# Substitutions in a nanobody designed against a DUF2249 protein

The target is a DUF2249 domain-containing protein from Burkholderiales.

Target sequence: MAPKERRSLVFGKFDQLGVNATMELINDQDPVTLRSQFELEKPNLFSWETLESGPEVWRVAVTKLKTKHGAGHCCGACGG

Starting nanobody, numbered sequentially along its chain: QVQLQESGGGLVQAGGSLRLSCAASRSLDDDYSLNWYRQPPGMQRELVATIRRGGRTNYADSVKGRFTISRDRARNTVYLQMNSLKPEDTGVYYCNALERIPRVGLGISYWGQGTQVTVSS

The predicted pose of the binder on its target:
């Protein structure tokens, strides 16, 4: 229940970030699932840096490297 | 989109003062705690000052009585007034906004790029 809602909330917040902006996730458990979801859904769009790794608090810096729009979806027919 | 931009850093002699500013790209509600951190050369980033909902403030012991955090809601800006500066206050100063979301047990925070403060003896 909470993992699905957490994913949607985190991805929403990430989508609101500007390029080169960083958000920090602070969690009471290792966010391994969230990292896997970012790698699957947003390849090459983010960086992931663990700042604190438990046992009571996990803190992770997530930086937006580029937008999906700016990821080069101009396949010779790119209209702005 | 939430972006934080620090300014006001520079070179200052010991005993001097600086005022740092942190402009937010959109309104920051009372639901955010707003923070200043600093990273001295070769050291880990450390919390310097916090301003929370209701205007409550907290400071690191090393800066109490010398530094003051404040906010201007109309300008979406957070300030750090630094008085009686010492060489040990030298470092990169970062603005930070923290949103807690208790419903999912999660905190999310946003960082600025930092502004250099150098205090010469």
């Amino acid at each position: 229940m909470a993992p699905k809602e957490r994913r949607s909330l985190v991805f929403g917040k990430f989508d609101q970030l500007g390029v080169n902006a960083t958000m920090e996730l602070i969690n009471d458990q290792d966010p391994v699932t969230l990292r896997s979801q970012f790698e699957l859904e947003k390849p090459n769009l983010f960086s992931w840096e663990t700042l604190e790794s438990g046992p009571e608090v996990w803190r992770v810096a997530v930086t937006k490297l580029k937008t999906k729009h700016g990821a080069g979806h101009c396949c010779g027919a790119c209209g702005g | 989109q939430v972006q934080l931009q620090e300014s006001g850093g520079g070179l200052v002699q010991a005993g001097g003062s600086l005022r740092l500013s942190c402009a937010a790209s959109r309104s920051l509600d009372d639901d955010y705690s707003l923070n200043w951190y600093r990273q001295p050369p070769g050291m880990q980033r450390e919390l310097v000052a916090t301003i929370r909902r209701g205007g409550r403030t907290n400071y690191a012991d090393s800066v109490k009585g010398r530094f003051t955090i404040s906010r201007d809601r109309a300008r979406n800006t957070v300030y750090l007034q630094m008085n009686s500066l010492k060489p040990e206050d030298t470092g990169v100063y970062y603005c930070n906004a923290l949103e807690r979301i208790p419903r999912v047990g999660l905190g999310i925070s946003y960082w600025g790029q930092g502004t250099q403060v150098t205090v010469s003896s």

All structures and effects on binding below are a model's predictions, and none has been measured.

## L106M/S109Y

The double mutant L106M/S109Y, in the nanobody's CDR3 loop, ranks worse than the starting design. Originally, L106 lies loosely between a target helix (R6, L9, V10) and strand (I26, N27), while S109 hydrogen-bonds to target E24, both backbone to backbone and through a second bond. With a flexible methionine and a bulky tyrosine, the nanobody cannot be placed reliably, and neither substitution can be blamed alone.

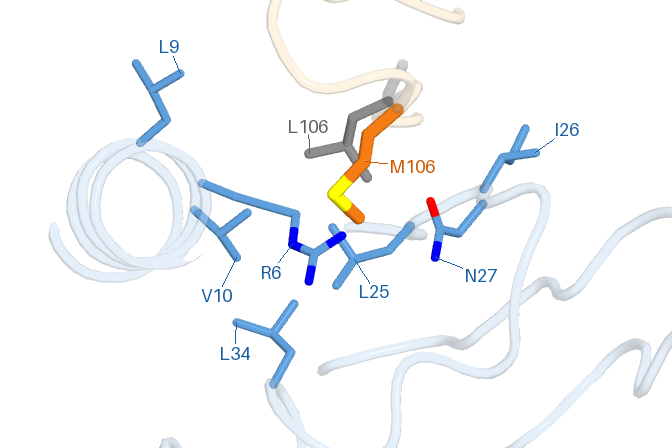
L106M, with the old side chain in gray, the new one in orange and target residues including R6, L9 and L25 in blue. Each close-up shows one of several predicted models, with close polar atoms joined by dashes; the description keeps to bonds found in a majority of the models.

## Y110N

Y110N, also in CDR3, is predicted to be damaging. The tyrosine rests against target L17 and M23, and the mutant has no dependable binding geometry. Asparagine is probably too small and polar to cover these two hydrophobic side chains as a ring does.

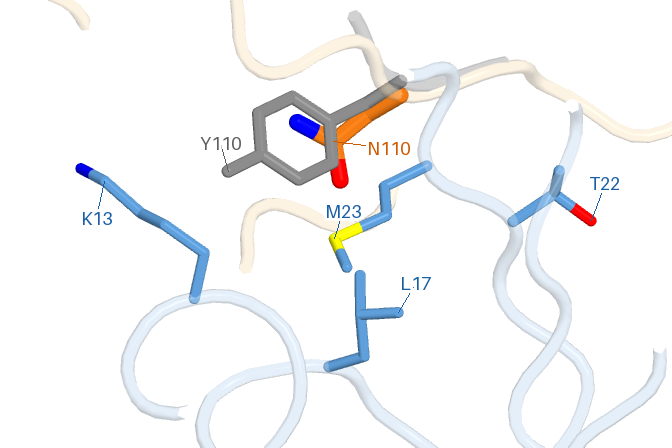
Y110N laid onto the earlier design's pose, near target K13, L17, T22 and M23.

## S109P

S109P ranks worse than the starting design. The backbone of S109 pairs with that of target E24, in a strand, whereas the proline mutant yields no convincing complex. Proline lacks an amide hydrogen and restricts the backbone's shape, so it plausibly interrupts this pairing.

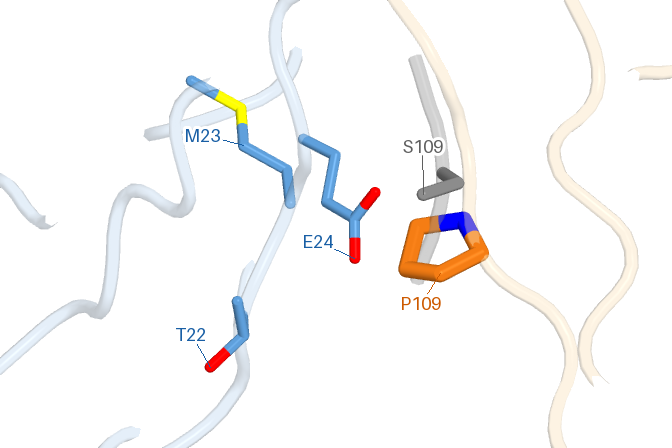
S109P beside target T22, M23 and E24.

## L98P/R103F/Y110D

The CDR3 combination L98P/R103F/Y110D is predicted to be damaging. Beforehand, L98 only grazes target I26, R103 forms a salt bridge with target E5, and Y110 covers target L17 and M23. The mutant's placement is uncertain. A constrained backbone, a lost charge pair or a carboxylate on a hydrophobic patch could each contribute.

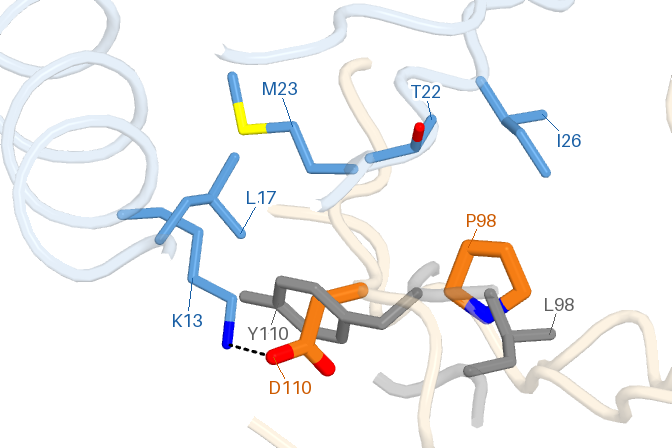
Y110D and L98P with target residues including L17, M23 and I26.

## I108R/S109W

I108R/S109W ranks worse, so the starting design remains the best design so far. In CDR3, I108 sits against target K13 and M23, next to the pairing of S109 with target E24. The mutant's contacts cannot be read with confidence. Arginine may be unwelcome beside a lysine and a methionine, and tryptophan may crowd the strand.

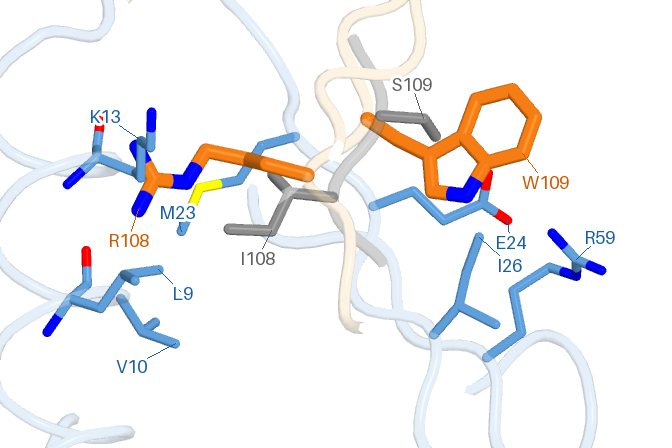
S109W and I108R laid onto the earlier design's pose, near target K13, M23 and E24.

## I101Y

I101Y, in CDR3, ranks far better and becomes the best design so far. Isoleucine touches L9 on the target helix. Tyrosine keeps that contact and adds a hydrogen bond to target K13, one helical turn away. The gain probably comes from matching both neighbors, with a ring for the leucine and a hydroxyl for the lysine.

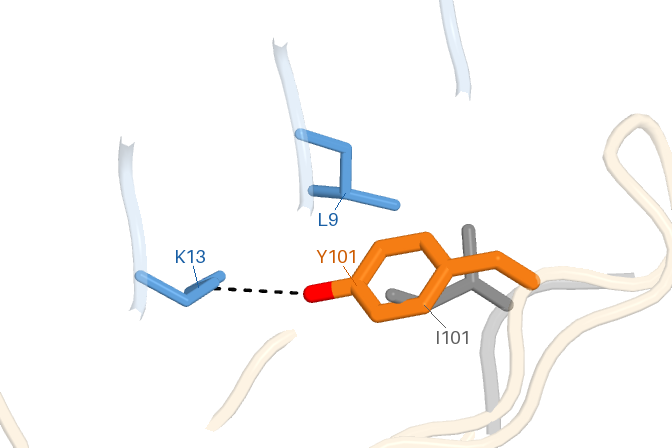
I101Y with target L9 and K13.

## L98D/Y101R/L106I

L98D/Y101R/L106I is predicted to be severely damaging relative to the I101Y design. It removes the tyrosine that engages target L9 and K13 and alters two CDR3 leucines that make only light contact. No clear binding arrangement emerges. Repulsion between R101 and target K13 is plausible, but the three effects cannot be separated.

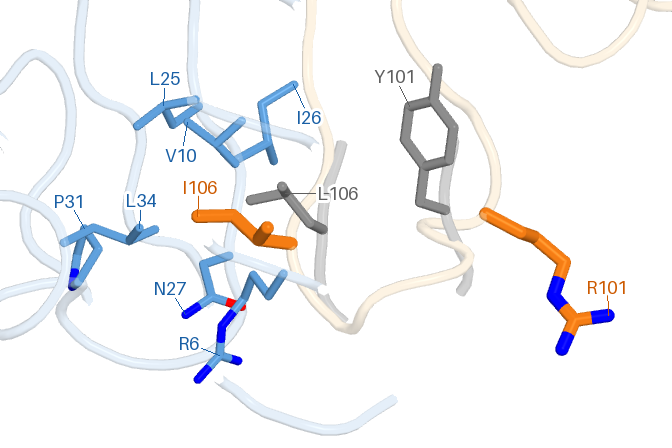
L106I and Y101R with target residues including R6, V10, L25 and I26.

## L106V

On its own, L106V ranks far worse than the I101Y design. L106 only brushes the target helix and the strand from L25 to N27, yet the valine mutant cannot be positioned reliably. Such light contacts do not explain so large a loss. A shorter, beta-branched side chain may lack the reach or alter the loop's shape.

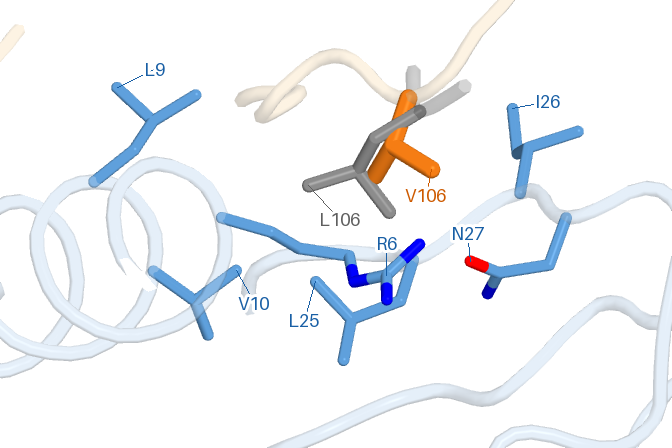
L106V laid onto the earlier design's pose, among target R6, L9, V10 and L25 to N27.

## R53S/E99P/S109A

R53S/E99P/S109A is predicted to be strongly damaging. R53, in CDR2, has no lasting target contact, while in CDR3, E99 forms a salt bridge with target K13 and S109 pairs with the backbone of target E24. The mutant complex is poorly defined. E99P is a reasonable suspect, since it removes a charge and constrains the loop, but it is not tested alone.

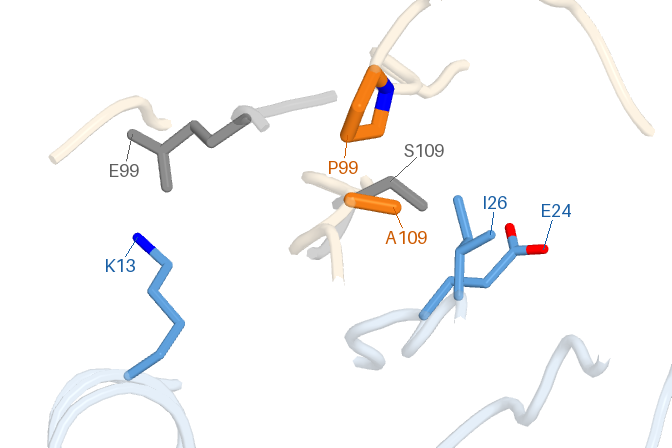
S109A and E99P with target K13, E24 and I26.

## R26S/S109A

R26S/S109A ranks better, and both substitutions join I101Y in the best design so far. A109 keeps the backbone bond to target E24, which needs no serine hydroxyl. In CDR1, S26 gives up the arginine's hydrogen bond to target Q16. Elsewhere, L106 settles against target L25 and Y110 leaves target L17.

A subtly reseated CDR3 may account for the gain, though neither substitution can take the credit alone. The result also suggests that S109A is not the main problem in R53S/E99P/S109A.

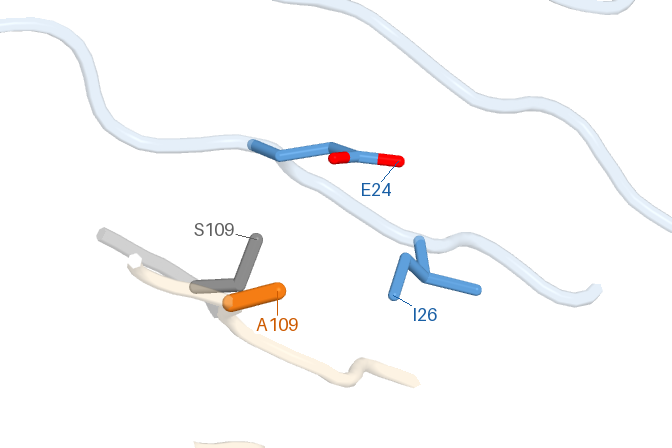
S109A beside target E24 and I26.

## G107L

G107L, in CDR3, is predicted to be tolerated, ranking about the same, and is not carried forward here. Leucine preserves the glycine's backbone bond to target I26 and adds nonpolar contact with that residue, while framework W111 gains contact with target E24. There seems to be room for a side chain, but extra contact does not automatically improve a design.

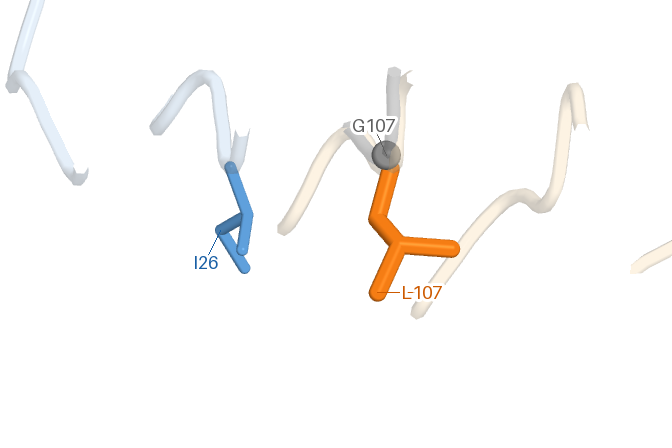
G107L next to target I26.

## Y101E

Y101E ranks far worse than the best design so far. In that design Y101 leans on target L9, without a steady hydrogen bond to target K13. Glutamate could in principle pair with the lysine, yet no trustworthy complex results. This suggests that covering the leucine matters more than offering a charge.

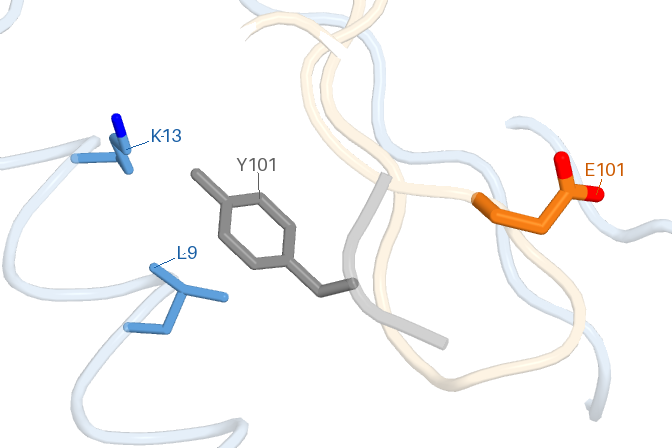
Y101E laid onto the earlier design's pose, with target L9 and K13.

## D29Y/G105I/I108L

D29Y/G105I/I108L is predicted to be highly damaging. In CDR1, Y29 loses the aspartate's salt bridge to target K13. In CDR3, I105 touches target D28 but lacks the glycine's backbone bond to it, and L108 keeps target K13 and L25 while losing M23. Nanobody L106 also slips off target L25. The lost polar bonds, looser hydrophobic packing or both could be responsible.

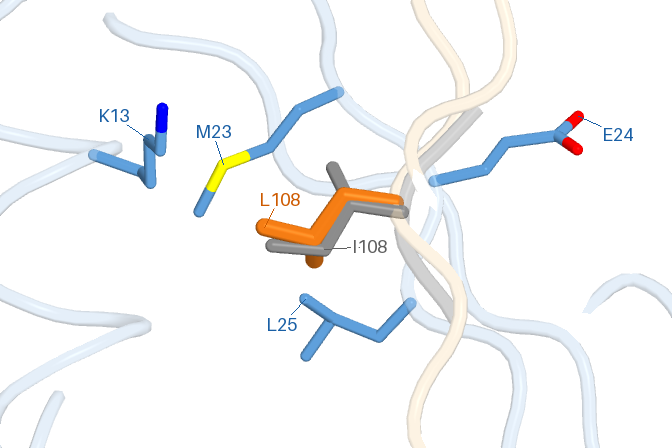
I108L with target K13, M23, E24 and L25.

## Y101D/V104I/L106R

The CDR3 mutant Y101D/V104I/L106R ranks far worse. D101 no longer holds target L9, and position 104 shifts from target E5 and R6 to L9, V10 and K13. R106 abandons the leucine's partners, target L9 and L25, for a backbone bond to target I26 and a salt bridge to target D28.

Nanobody R103 gains contact with target L9, but D29 and G105 lose their bonds to target K13 and D28, respectively. The loop appears to rearrange, and its new interactions apparently do not repay those lost.

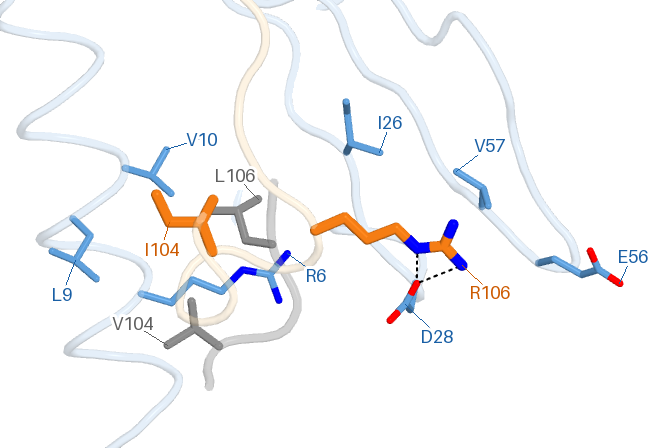
L106R and V104I with target residues including L9, V10, I26 and D28.

## Y101F/I108V/A109N

Y101F/I108V/A109N is predicted to be very damaging. F101 lies against target L9 and K13, and N109 adds a hydrogen bond and packing with target E24. The shorter V108, however, loses target K13 and scarcely reaches M23 and L25. The salt bridge from D29 to target K13 and the bond from V104 to target R6 also disappear. Underfilling at 108 is a plausible cause, although the other substitutions may contribute.

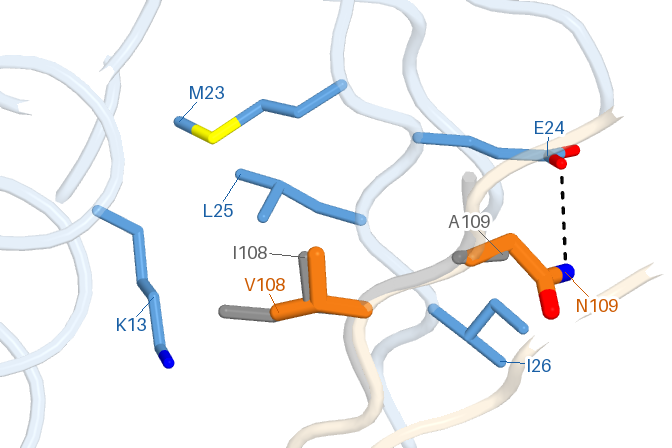
A109N and I108V with target K13 and M23 to I26.

## I108W

The single substitution I108W ranks far worse. Tryptophan retains the isoleucine's contacts with target K13, M23 and L25 and also reaches V10. Nanobody L106 and A109 gain contacts too, but V104 loses its backbone hydrogen bond to target R6, and framework Q1 leaves target Q16. The large ring may displace the surrounding loop, which would make fit more important here than hydrophobic area.

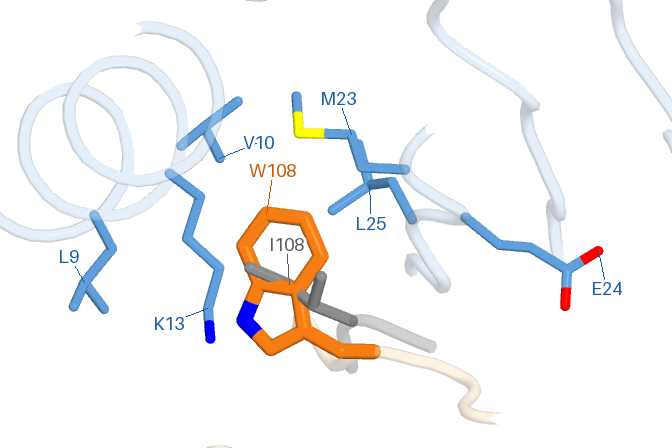
I108W among target residues including V10, K13, M23 and L25.

## G105A/G107A/I108L

G105A/G107A/I108L is predicted to be tolerated, with no clear change in rank, and is not kept. A105 loses the backbone bond to target D28, while A107 keeps its bond to target I26 and adds packing there. L108 and L106 lose target M23 and L25, respectively, and W111 gains contact with target E24.

These losses also occur in D29Y/G105I/I108L. That mutant's large drop therefore more likely reflects D29Y or the bulkier G105I, unless G107A compensates here.

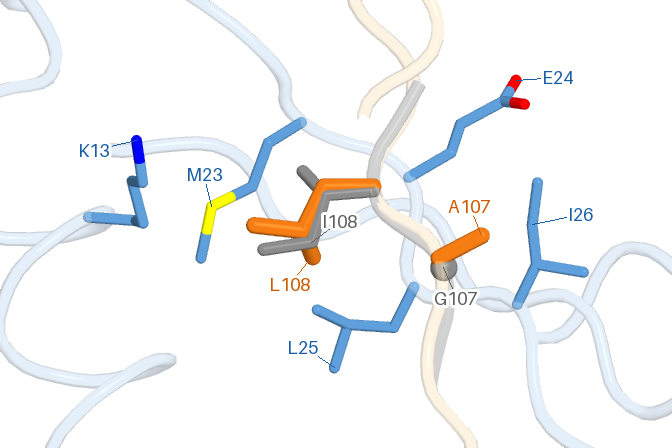
I108L and G107A with target K13 and M23 to I26.

## G107S/I108W

G107S/I108W ranks far worse. Before the change, G107 pairs with the backbone of target I26 and I108 fits against target K13, M23 and L25. Afterwards the nanobody's position is unresolved. Since I108W is strongly damaging alone, it may be explanation enough, and serine provides no rescue.

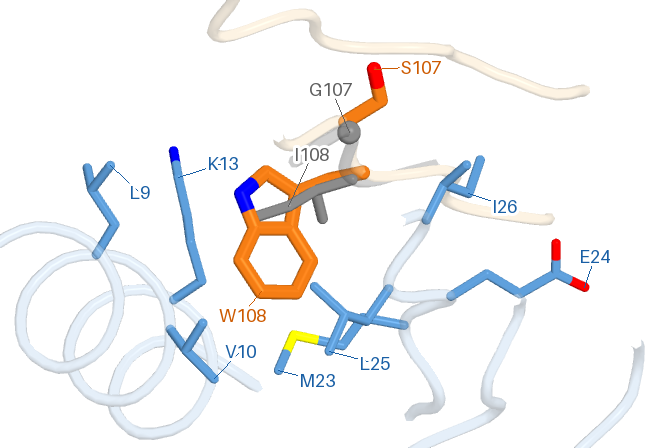
I108W and G107S with target residues including K13, M23, L25 and I26.

## S26R/D30G/G107L

S26R/D30G/G107L is predicted to be advantageous and is carried forward. L107 keeps the backbone bond to target I26 and rests against that residue, while G105 loses its bond to target D28. CDR1 positions 26 and 30 make no persistent target contact before or after.

G107L alone is neutral, so the CDR1 substitutions seem to contribute, by themselves or together with the leucine. The contacts do not show how, though altered charge or loop flexibility is possible.

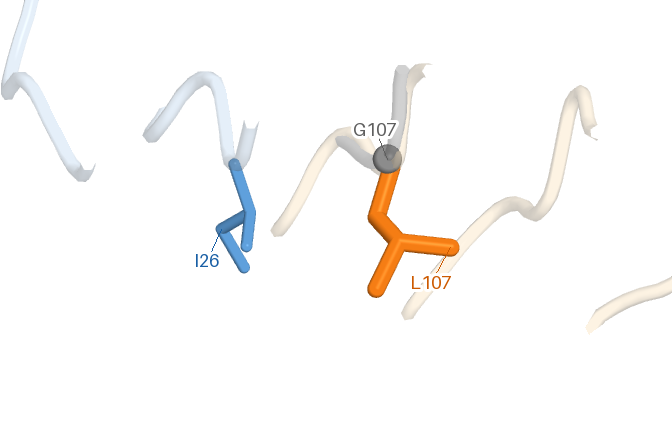
G107L beside target I26.

## The final design

The best design overall carries D30G/I101Y/G107L/S109A, with position 26 restored to arginine. It ranks far better than the start, and its interface is predicted with confidence.

Final sequence: QVQLQESGGGLVQAGGSLRLSCAASRSLDGDYSLNWYRQPPGMQRELVATIRRGGRTNYADSVKGRFTISRDRARNTVYLQMNSLKPEDTGVYYCNALERYPRVGLLIAYWGQGTQVTVSS

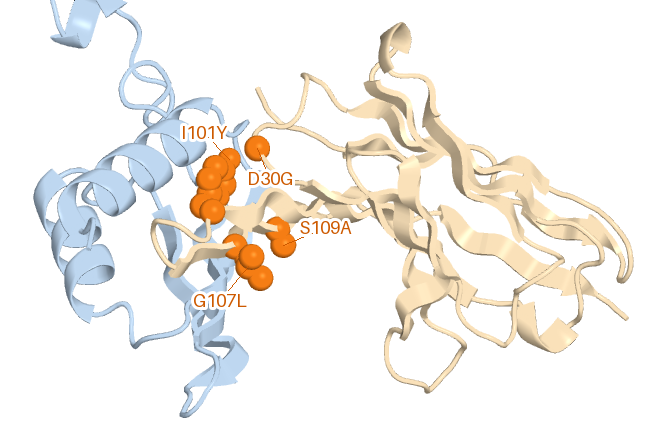
The whole final complex, with the target in pale blue, the nanobody in pale orange and side chains that differ from the start as orange spheres.

## What this target wants from a binder

The predictions favor a CDR3 that runs along the target strand while also covering the neighboring helix. Nanobody positions 107 and 109 pair with the backbones of target I26 and E24. Position 107 accepts glycine or leucine, and small alanine or serine suits 109.

Hydrophobic side chains of the appropriate size surround this pairing: L106 on target L25, I108 on target K13, M23 and L25, and Y110 on target M23. At 101, tyrosine gives the clearest single predicted gain, covering target L9 and able to hydrogen-bond to target K13. The favored design also keeps acidic D29 and E99 opposite target K13, basic R103 opposite target E5, V104 against target E5 and R6, and W111 hydrogen-bonded to target E24.

Single substitutions argue against glutamate at 101, valine at 106, tryptophan at 108, proline at 109 and asparagine at 110. Removing the salt bridges or placing arginine at 101, 106 or 108 also looks unfavorable, though that evidence comes only from combined substitutions.